# Minibinder changes against a bacterial carrier domain-containing protein

The target is a bacterial carrier domain-containing protein.

Target sequence: MTDTNYRQDIRSFLENFIGEEDFADEDDIFELGLVSSLMAMQLVLYVEKTLAIRVESEDLDLDNFRSIARMDTFMRARSVSANG

Starting binder sequence: SSNLSLEEFAALLEAFQAELTELVQEAEAVAEEAEPTGAERRELASQIFGLLAGAHKISRAAEAGQTEGEEEMEEILEAVEELIEEWEERRDRQ

The two are predicted to dock like this:
């Protein structure tokens, strides 16, 4: 399994809203103003429906979604078989 | 306040989700007019994620057949309305 698919998938999805912006995987996309709260709702839906990661209510925390790197960490923790 | 049927609760939940979406859009539009700092953007995002978590919890419970949560829906909508008012005040002081 390739471990890089989540980061690229998330980046590609974000580029639908913000275009090709130069930002690091560790950058806070809300603090930088790249992503709005409405886009956050769509991002959560994308993670659940397209990437098939179950997002529990307790997972809806800015610390999990504030950067591509954070989302990657959260999603790998939820993907039991990824790097078991 | 009442023991709603599943059908009645589903309709209430749908209306709640639509209103929440509209209020969040308004909060963001008003906040941007106040020219927020990056830290203020992060703070708003954190507050909105907390409210989305509450809404998601109600939706998950409804999937399991629960019909409780009307008071929580009202509290969530009121919380977003308070954010709008707070940011309107910040904008108007600019």
């Amino acid at each position: 399994m390739t471990d890089t698919n989540y980061r690229q998938d998330i980046r590609s999805f974000l580029e639908n809203f913000i275009g090709e912006e130069d930002f690091a995987d560790e950058d806070d996309i809300f603090e930088l103003g790249l992503v709005s709260s409405l886009m956050a709702m769509q991002l959560v839906l994308y993670v659940e429906k397209t990437l098939a990661i179950r997002v529990e209510s307790e997972d809806l925390d800015l610390d999990n979604f504030r950067s591509i790197a954070r989302m990657d960490t959260f999603m790998r923790a939820r993907s039991v078989s990824a790097n078991g | 306040s009442s023991n709603l049927s599943l059908e009645e609760f589903a309709a209430l939940l749908e209306a709640f989700q639509a209103e929440l979406t509209e209020l969040v859009q308004e909060a963001e539009a008003v906040a941007e007019e106040a020219e927020p700092t990056g830290a203020e953007r992060r703070e708003l995002a954190s507050q909105i994620f907390g409210l989305l978590a509450g809404a998601h919890k109600i939706s998950r419970a409804a999937e399991a057949g629960q019909t409780e949560g009307e008071e929580e829906m009202e509290e969530i909508l009121e919380a977003v309305e308070e954010l709008i008012e707070e940011w309107e005040e910040r904008r108007d002081r600019q």

All structures and binding outcomes here are computed predictions, and none has been measured.

## Helices 1 and 2 around target Ser37

The Arg42→Tyr/Ala45→Met/Leu52→His variant shows poorer predicted binding than the starting design, which remains the current lead. All three changes lie in binder helix 2. Tyr42 gives up the arginine's salt bridge to target Glu31, Met45 trades target Leu62 for Ser37, and His52 sets a polar ring against the hydrophobic target Met41. Binder Phe49 also loses touch with target Phe30. Disturbed nonpolar packing is a plausible cause, though no change is tested alone.

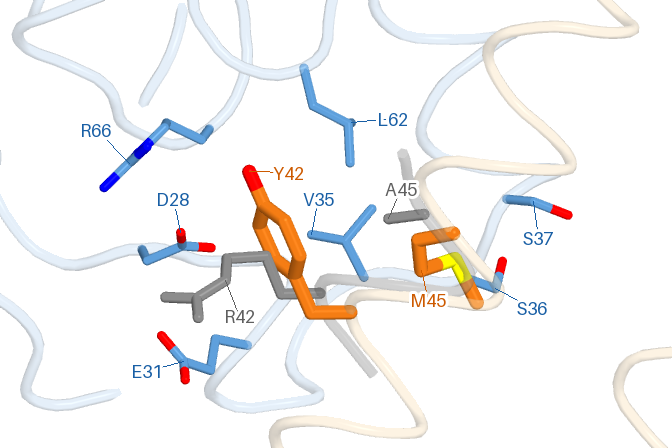
Arg42→Tyr/Ala45→Met near target Glu31, Ser37 and Leu62, with old side chains in gray, new ones in orange and target residues in blue. Each close-up shows one of several predicted models, with close polar atoms joined by dashes; only those that persist from model to model count as bonds in the text.

For Gln25→Asn/Glu28→Leu/Ile48→Val, predicted affinity stays about level, and the lead is unchanged. In binder helix 1, Leu28 cannot make the glutamate's hydrogen bonds to target Ser37, but it rests against that serine and Leu38. The shorter Asn25 only grazes target Leu38, while Val48 in helix 2 still meets Ser37. New nonpolar contact may make up for the missing hydrogen bonds.

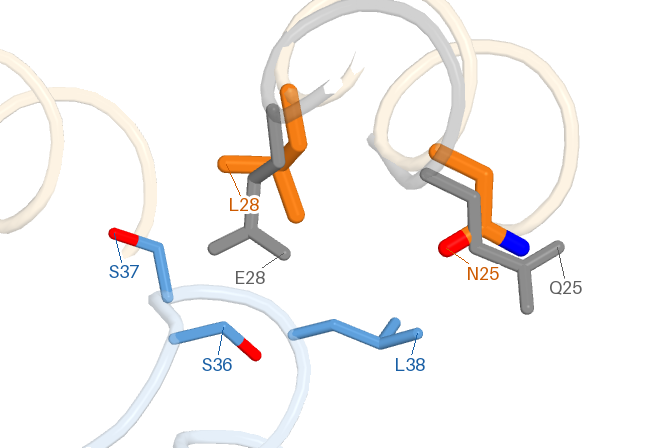
Glu28→Leu/Gln25→Asn beside target Ser36, Ser37 and Leu38.

Against the current lead, Ala45→Gly/His56→Asn is predicted to leave binding much the same, and it is not carried forward. Binder His56 hydrogen-bonds to target Glu48, Ser57 and the Val55 backbone, whereas Asn56 simply lies against Met41. Gly45 keeps only faint contact with target Phe30 and Leu62. Binder Phe49 picks up target Met41 and Val44 while losing Phe30, so repacking may absorb these losses.

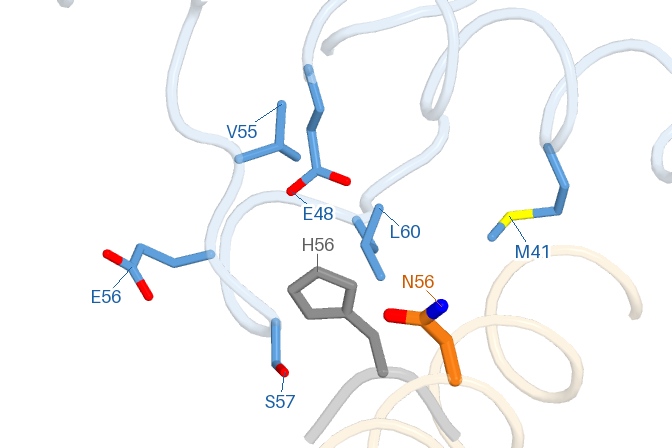
His56→Asn among target Met41, Glu48, Val55, Ser57 and Leu60.

The model suggests that Leu13→Phe/Glu28→His enhances recognition of the target, and this variant becomes the current lead. The contacts do not explain the gain. Binder position 13, in helix 1, has no steady contact with the target as either residue. His28 stays against target Ser36 but drops the glutamate's hydrogen bonds to Ser37.

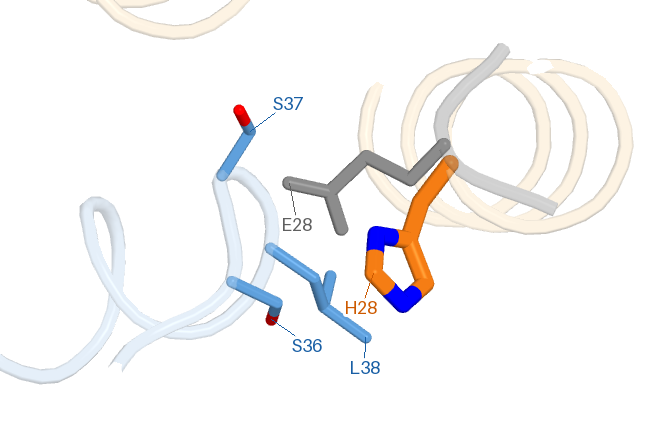
Glu28→His next to target Ser36, Ser37 and Leu38.

## The middle of helix 2 and its flanks

Introduced into the current lead, Ala39→Gly/Phe49→Glu/His56→Arg produces a large predicted loss in binding and is dropped. The model cannot place this variant on the target with confidence. In the lead, binder Phe49 sits in a mostly hydrophobic pocket formed by target Phe30, Ala40, Leu60, Asp61, Leu62 and Phe65. Burying a carboxylate there would probably be costly. Arg56 also replaces a hydrogen-bonding histidine, and Gly39 may loosen the helix.

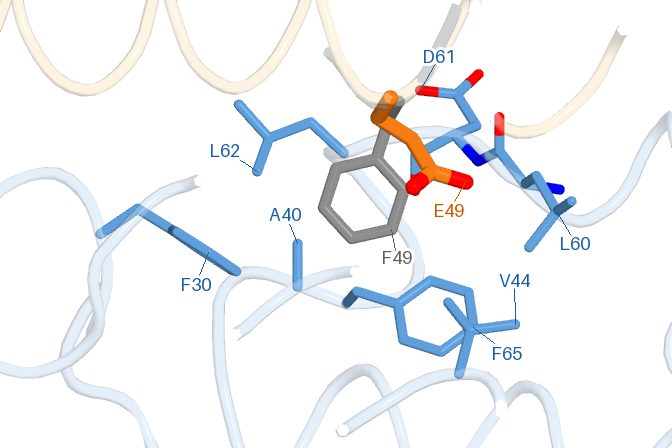
Phe49→Glu, laid onto the lead's pose, among target Phe30, Ala40, Leu60, Leu62 and Phe65.

The affinity of the Ser46→Met/Ile48→Leu variant is estimated to be lower than that of the current lead, which stands. Met46 touches target Leu62 as the serine does, but binder Arg42 and Ala45 lose their contact with that leucine. Leu48 only brushes target Ser37, and binder Phe49 shifts from target Phe30 toward Met41. The new shapes may unsettle helix 2, at a cost that fresh hydrogen bonds from binder His28 to target Ser37 do not repay.

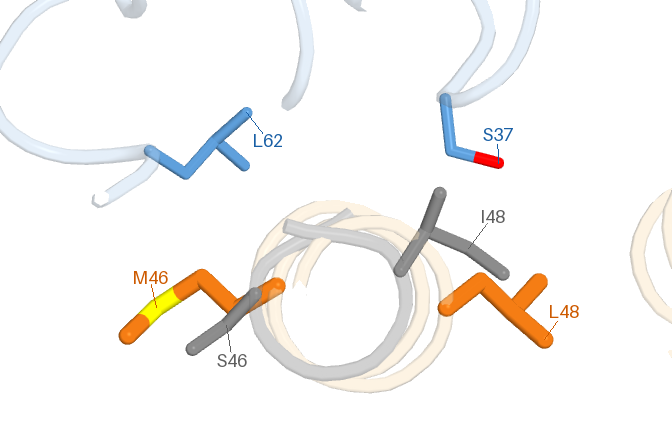
Ser46→Met/Ile48→Leu with target Ser37 and Leu62.

The Arg42→Val/Ser46→Ala/Phe49→Tyr variant shows far poorer predicted binding and is set aside. Tyr49 still occupies the pocket, touching target Val44 but no longer Phe30, and its hydroxyl may be hard to accommodate among nonpolar side chains. Val42 loses the arginine's salt bridges to target Asp28, Glu31 and Asp63, and Ala46 scarcely reaches target Leu62. The loss cannot be pinned on the tyrosine alone.

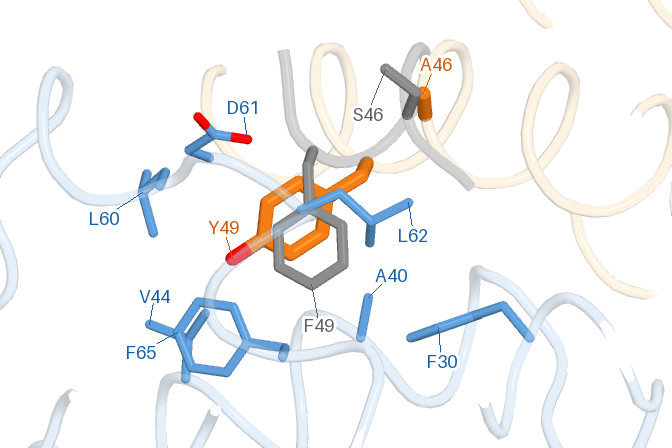
Phe49→Tyr/Ser46→Ala with target Phe30, Val44, Leu60, Leu62 and Phe65.

With Thr21→Ser/Phe49→His/Arg60→Phe, predicted affinity falls sharply, so the lead stays as it is. No reliable bound arrangement emerges. Histidine keeps a ring at binder position 49, but a smaller, more polar one that probably suits the pocket poorly. Phe60 also cannot form the arginine's salt bridge to target Glu48. Binder Thr21 makes only glancing contact in the lead, so it seems a less likely source of the loss.

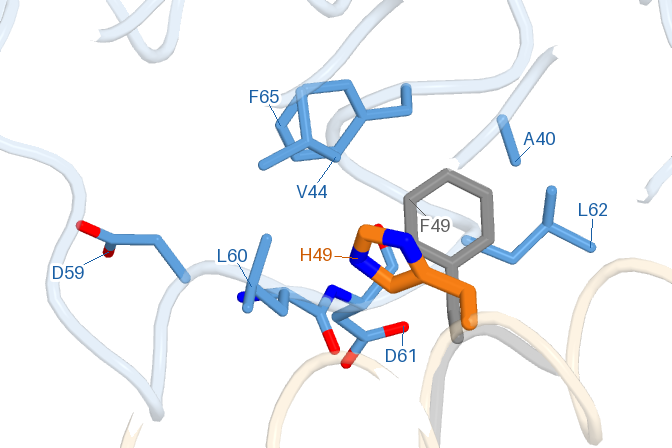
Phe49→His, laid onto the lead's pose, among target Ala40, Val44, Leu60, Leu62 and Phe65.

Compared with the current lead, Thr21→Asn/Arg42→Lys is predicted to bind about equally well and is not adopted. Lys42 keeps the positive charge and the salt bridge to target Glu31, though not those to Asp28 and Asp63. Like the arginine, it lies near the similarly charged target Arg66. Asn21 in helix 1 settles against target Met41. The additional salt bridges appear to be dispensable.

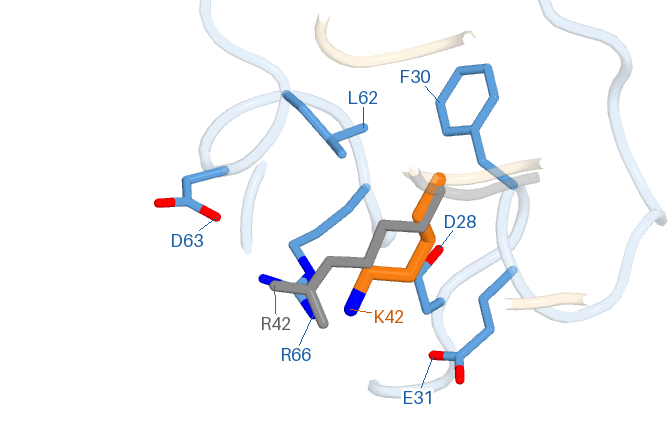
Arg42→Lys near target Asp28, Glu31, Asp63 and Arg66.

## The Leu38 face and the charged edges of the site

The model suggests that Asn3→Asp/Thr21→Glu/Val24→Leu improves recognition of the target, making this variant the current lead. The contacts offer little explanation. Asp3 lies in a binder loop with no steady target contact, Glu21 skims target Leu38, Met41 and Gln42, and Leu24 touches Leu38 more lightly than the valine does. Binder His28 does gain contact with target Leu38. Glutamate and leucine favor a helix more than the residues they replace, which might steady helix 1.

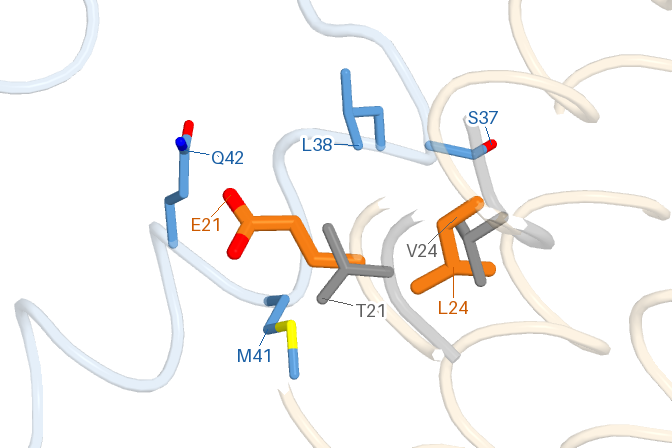
Val24→Leu/Thr21→Glu facing target Ser37, Leu38, Met41 and Gln42.

Adding Gly38→Arg/Phe49→Asp to the current lead produces a large loss in predicted binding, and neither change is kept. The bound position of the variant is uncertain. Aspartate is too short to replace the phenyl ring and would bring a negative charge into the hydrophobic pocket, near target Asp61. Arg38 adds bulk where the binder's glycine just reaches target Glu31, but the pocket change is the likelier cause.

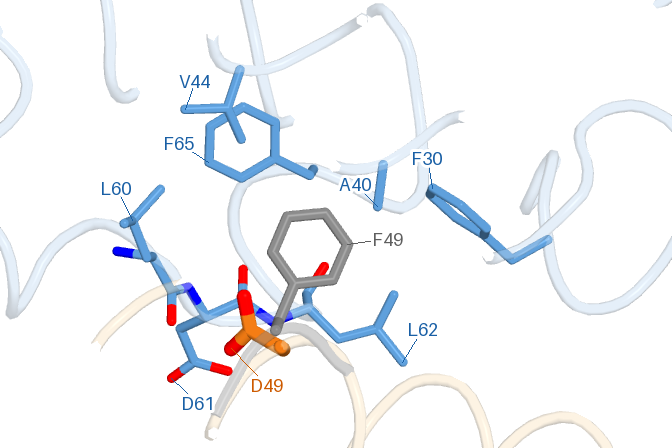
Phe49→Asp, laid onto the lead's pose, among target Phe30, Leu60, Asp61, Leu62 and Phe65.

The estimated affinity of the Arg60→Glu/Glu63→Ile variant is close to that of the current lead, which is retained. Both changes lie late in binder helix 2 and remove salt bridges, from Arg60 to target Glu48 and from Glu63 to target Arg54. Glu60 instead hydrogen-bonds to target Ser57, while binder His56 and Lys57 lose their bonds to it. Replacing Arg60 also takes a positive charge away from target Arg54, so gains and losses at this edge may cancel.

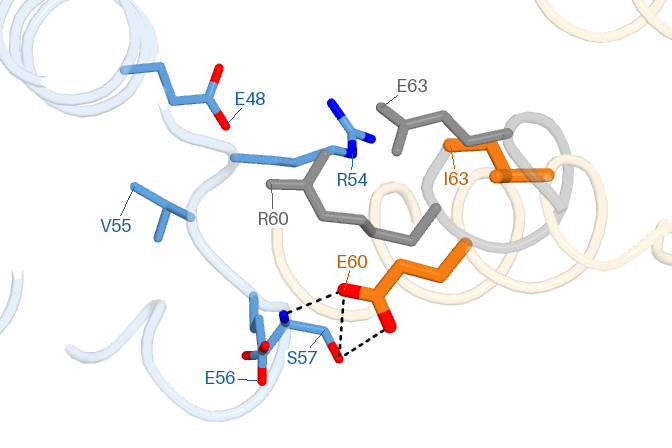
Arg60→Glu/Glu63→Ile near target Glu48, Arg54 and Ser57.

The Ala27→Leu/His28→Glu/Ala29→Glu variant shows better predicted binding and takes over as the current lead. In helix 1, Leu27 reaches target Ser37, which the alanine does not. The restored Glu28 lies against target Ser36 and hydrogen-bonds to the Leu38 backbone, while Glu29 makes no steady contact. Binder Glu21 and Leu24 gain packing on target Met41 and Ser37, respectively, although binder Leu44 leaves Ser37. A closer fit of helix 1 may account for the gain, with no single change isolated.

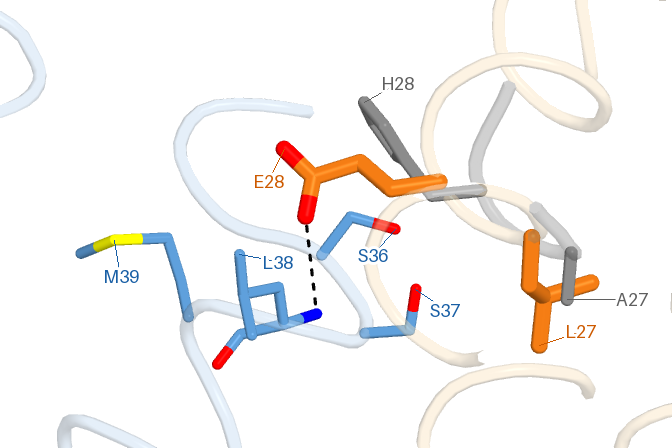
His28→Glu/Ala27→Leu beside target Ser36, Ser37, Leu38 and Met39.

## Helix packing along target Leu62, Met41 and Ser37

For Ser46→Trp/Phe49→Asn/Ala53→Leu, predicted affinity drops steeply, and the variant is discarded. The model finds no dependable way to seat it on the target. Asn49 would leave a small polar amide in the pocket that the phenyl ring fills. On either side, binder Ser46 and Ala53 already touch target Leu62 and Leu60, so tryptophan and leucine may also crowd the interface.

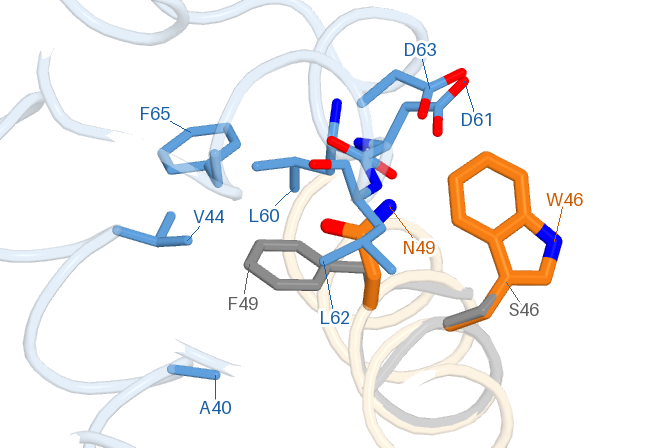
Phe49→Asn/Ser46→Trp, laid onto the lead's pose, with target Val44, Leu60, Leu62 and Phe65.

Against the current lead, Arg42→Asn/Ser46→Thr is predicted to make little difference and is not carried forward. Asn42 still touches target Glu31, but with neither the salt bridge nor a positive charge near target Arg66. Thr46 has only slight contact with target Leu62, and binder Arg41 gains target Phe30. The Glu31 salt bridge therefore seems optional, and its removal alone is unlikely to explain the losses with tyrosine or valine at binder position 42.

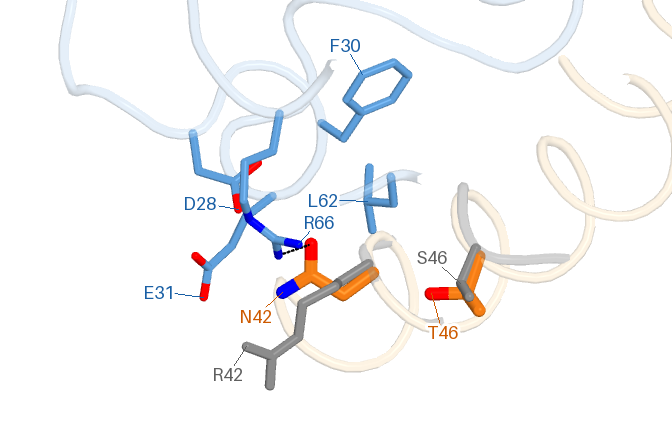
Arg42→Asn/Ser46→Thr near target Phe30, Glu31, Leu62 and Arg66.

The model suggests that Gln25→Glu/Gly38→Ala has little effect on recognition of the target, so the lead holds. Glu25 lies against target Leu38 as the similarly shaped glutamine does. Ala38 in helix 2 makes firmer contact with target Glu31, and binder Arg41 gains a hydrogen bond to that residue's backbone along with packing on target Phe30. These additions at the rim bring no evident benefit.

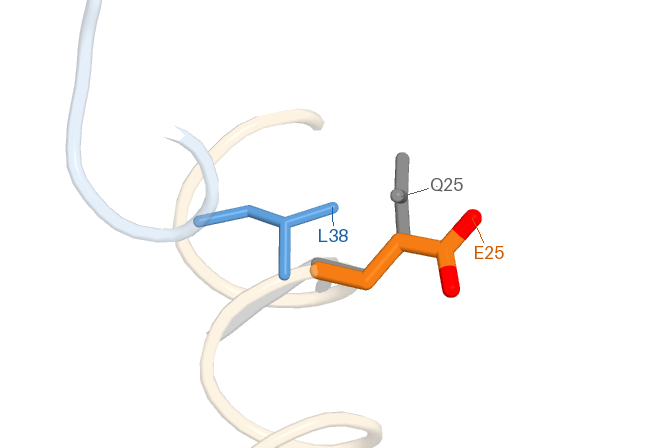
Gln25→Glu against target Leu38.

Introduced into the current lead, Glu21→Ala/Leu52→Met produces a predicted loss in binding and is left out. The glutamate at binder position 21 stretches across target Leu38 and Met41, whereas alanine hardly reaches Met41. Binder Glu28 also loses its hydrogen bond to the target Leu38 backbone. Met52 keeps the leucine's contacts with target Ala40 and Met41, so looser packing of helix 1 is the more visible explanation, though the flexible methionine may contribute.

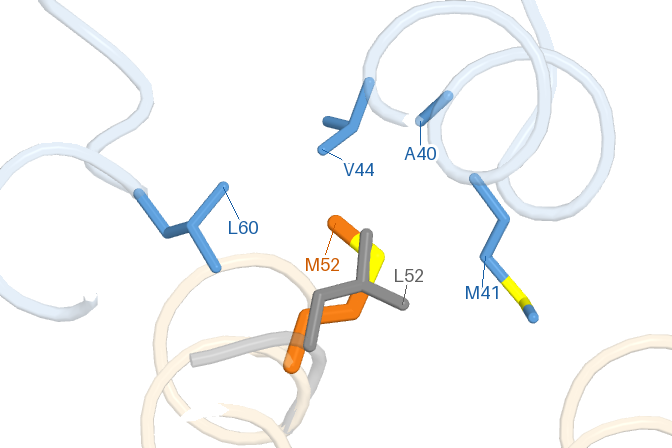
Leu52→Met with target Ala40, Met41, Val44 and Leu60.

The affinity of the Arg42→Pro/Leu52→Tyr/Ala53→Ile variant is estimated to be far below that of the current lead, which remains in place. The predicted complex is too uncertain to yield contacts. Proline cannot donate a backbone hydrogen bond and may distort binder helix 2. Tyr52 and Ile53 add bulk where leucine already meets target Ala40 and Met41 and alanine meets target Leu60. Any of these could disrupt the fit.

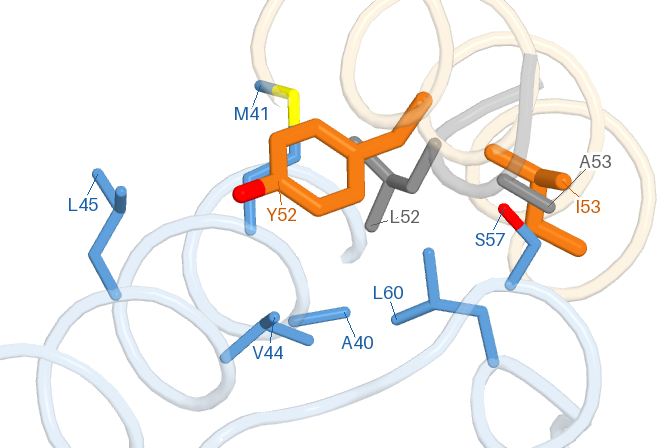
Leu52→Tyr/Ala53→Ile, laid onto the lead's pose, with target Ala40, Met41, Val44 and Leu60.

The Gln25→Asn/Glu28→Asp variant shows better predicted binding and becomes the current lead. The shorter Asp28 hydrogen-bonds to the side chains of target Ser36 and Ser37 and to the backbone of Ser37 and Leu38, whereas the glutamate bonds only to the Leu38 backbone. These residues begin a target helix, where free backbone NH groups suit a carboxylate. Asn25 keeps the contact with target Leu38. The new hydrogen bonds are the likeliest source of the gain, although Asp28 is not tested alone.

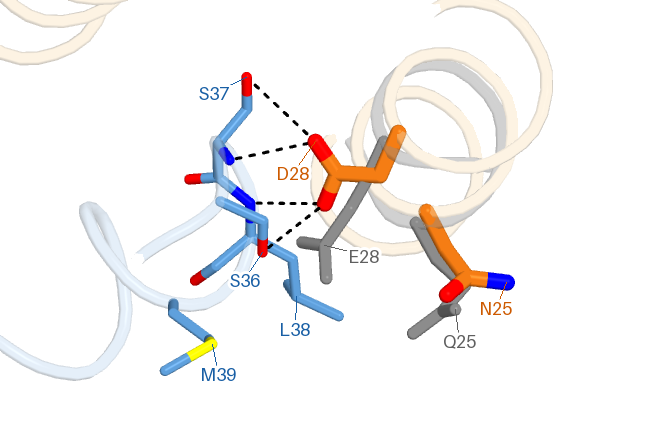
Glu28→Asp/Gln25→Asn beside target Ser36, Ser37, Leu38 and Met39.

## The complete interface

This last lead is the best design overall, with a confidently modelled interface and far better predicted binding than the start. It carries Asn3→Asp/Leu13→Phe/Thr21→Glu/Val24→Leu/Gln25→Asn/Ala27→Leu/Glu28→Asp/Ala29→Glu. All of these lie in helix 1 or the loop before it, and helix 2 keeps its original sequence.

Final binder sequence: SSDLSLEEFAALFEAFQAELEELLNELDEVAEEAEPTGAERRELASQIFGLLAGAHKISRAAEAGQTEGEEEMEEILEAVEELIEEWEERRDRQ

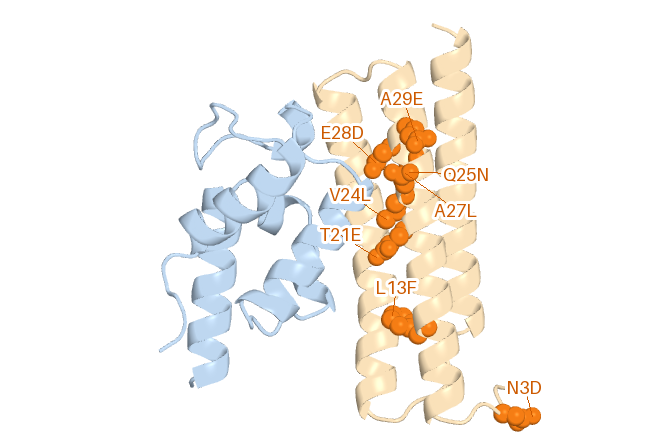
The whole final complex, with the target in pale blue, the binder in pale orange and side chains that differ from the start as orange spheres.

## What the target wants from a binder

The predictions favor phenylalanine at binder position 49, in the pocket lined by target Phe30, Ala40, Leu60, Leu62 and Phe65. Every variant with a charged or more polar residue there, even tyrosine, is predicted to bind far worse, though each carries other changes too. Around this anchor they favor small residues at binder positions 45, 46 and 53, with Ile48 against target Ser37 and Leu52 against target Ala40 and Met41.

On helix 1, the predictions favor a short carboxylate at binder position 28, hydrogen-bonded to target Ser36, Ser37 and the Leu38 backbone. They also favor side chains long enough to cover target Leu38 and Met41, supplied by binder Leu20, Glu21 and Leu24.

The polar edges are more forgiving. Binder Arg42 pairs with target Glu31, and binder His56 and Arg60 with target Glu48, yet each can be replaced in at least one variant with little predicted effect. The changes to avoid, as modelled, are polarity in the Phe49 pocket, extra bulk beside it, proline within helix 2 and loss of packing against target Leu38 and Met41.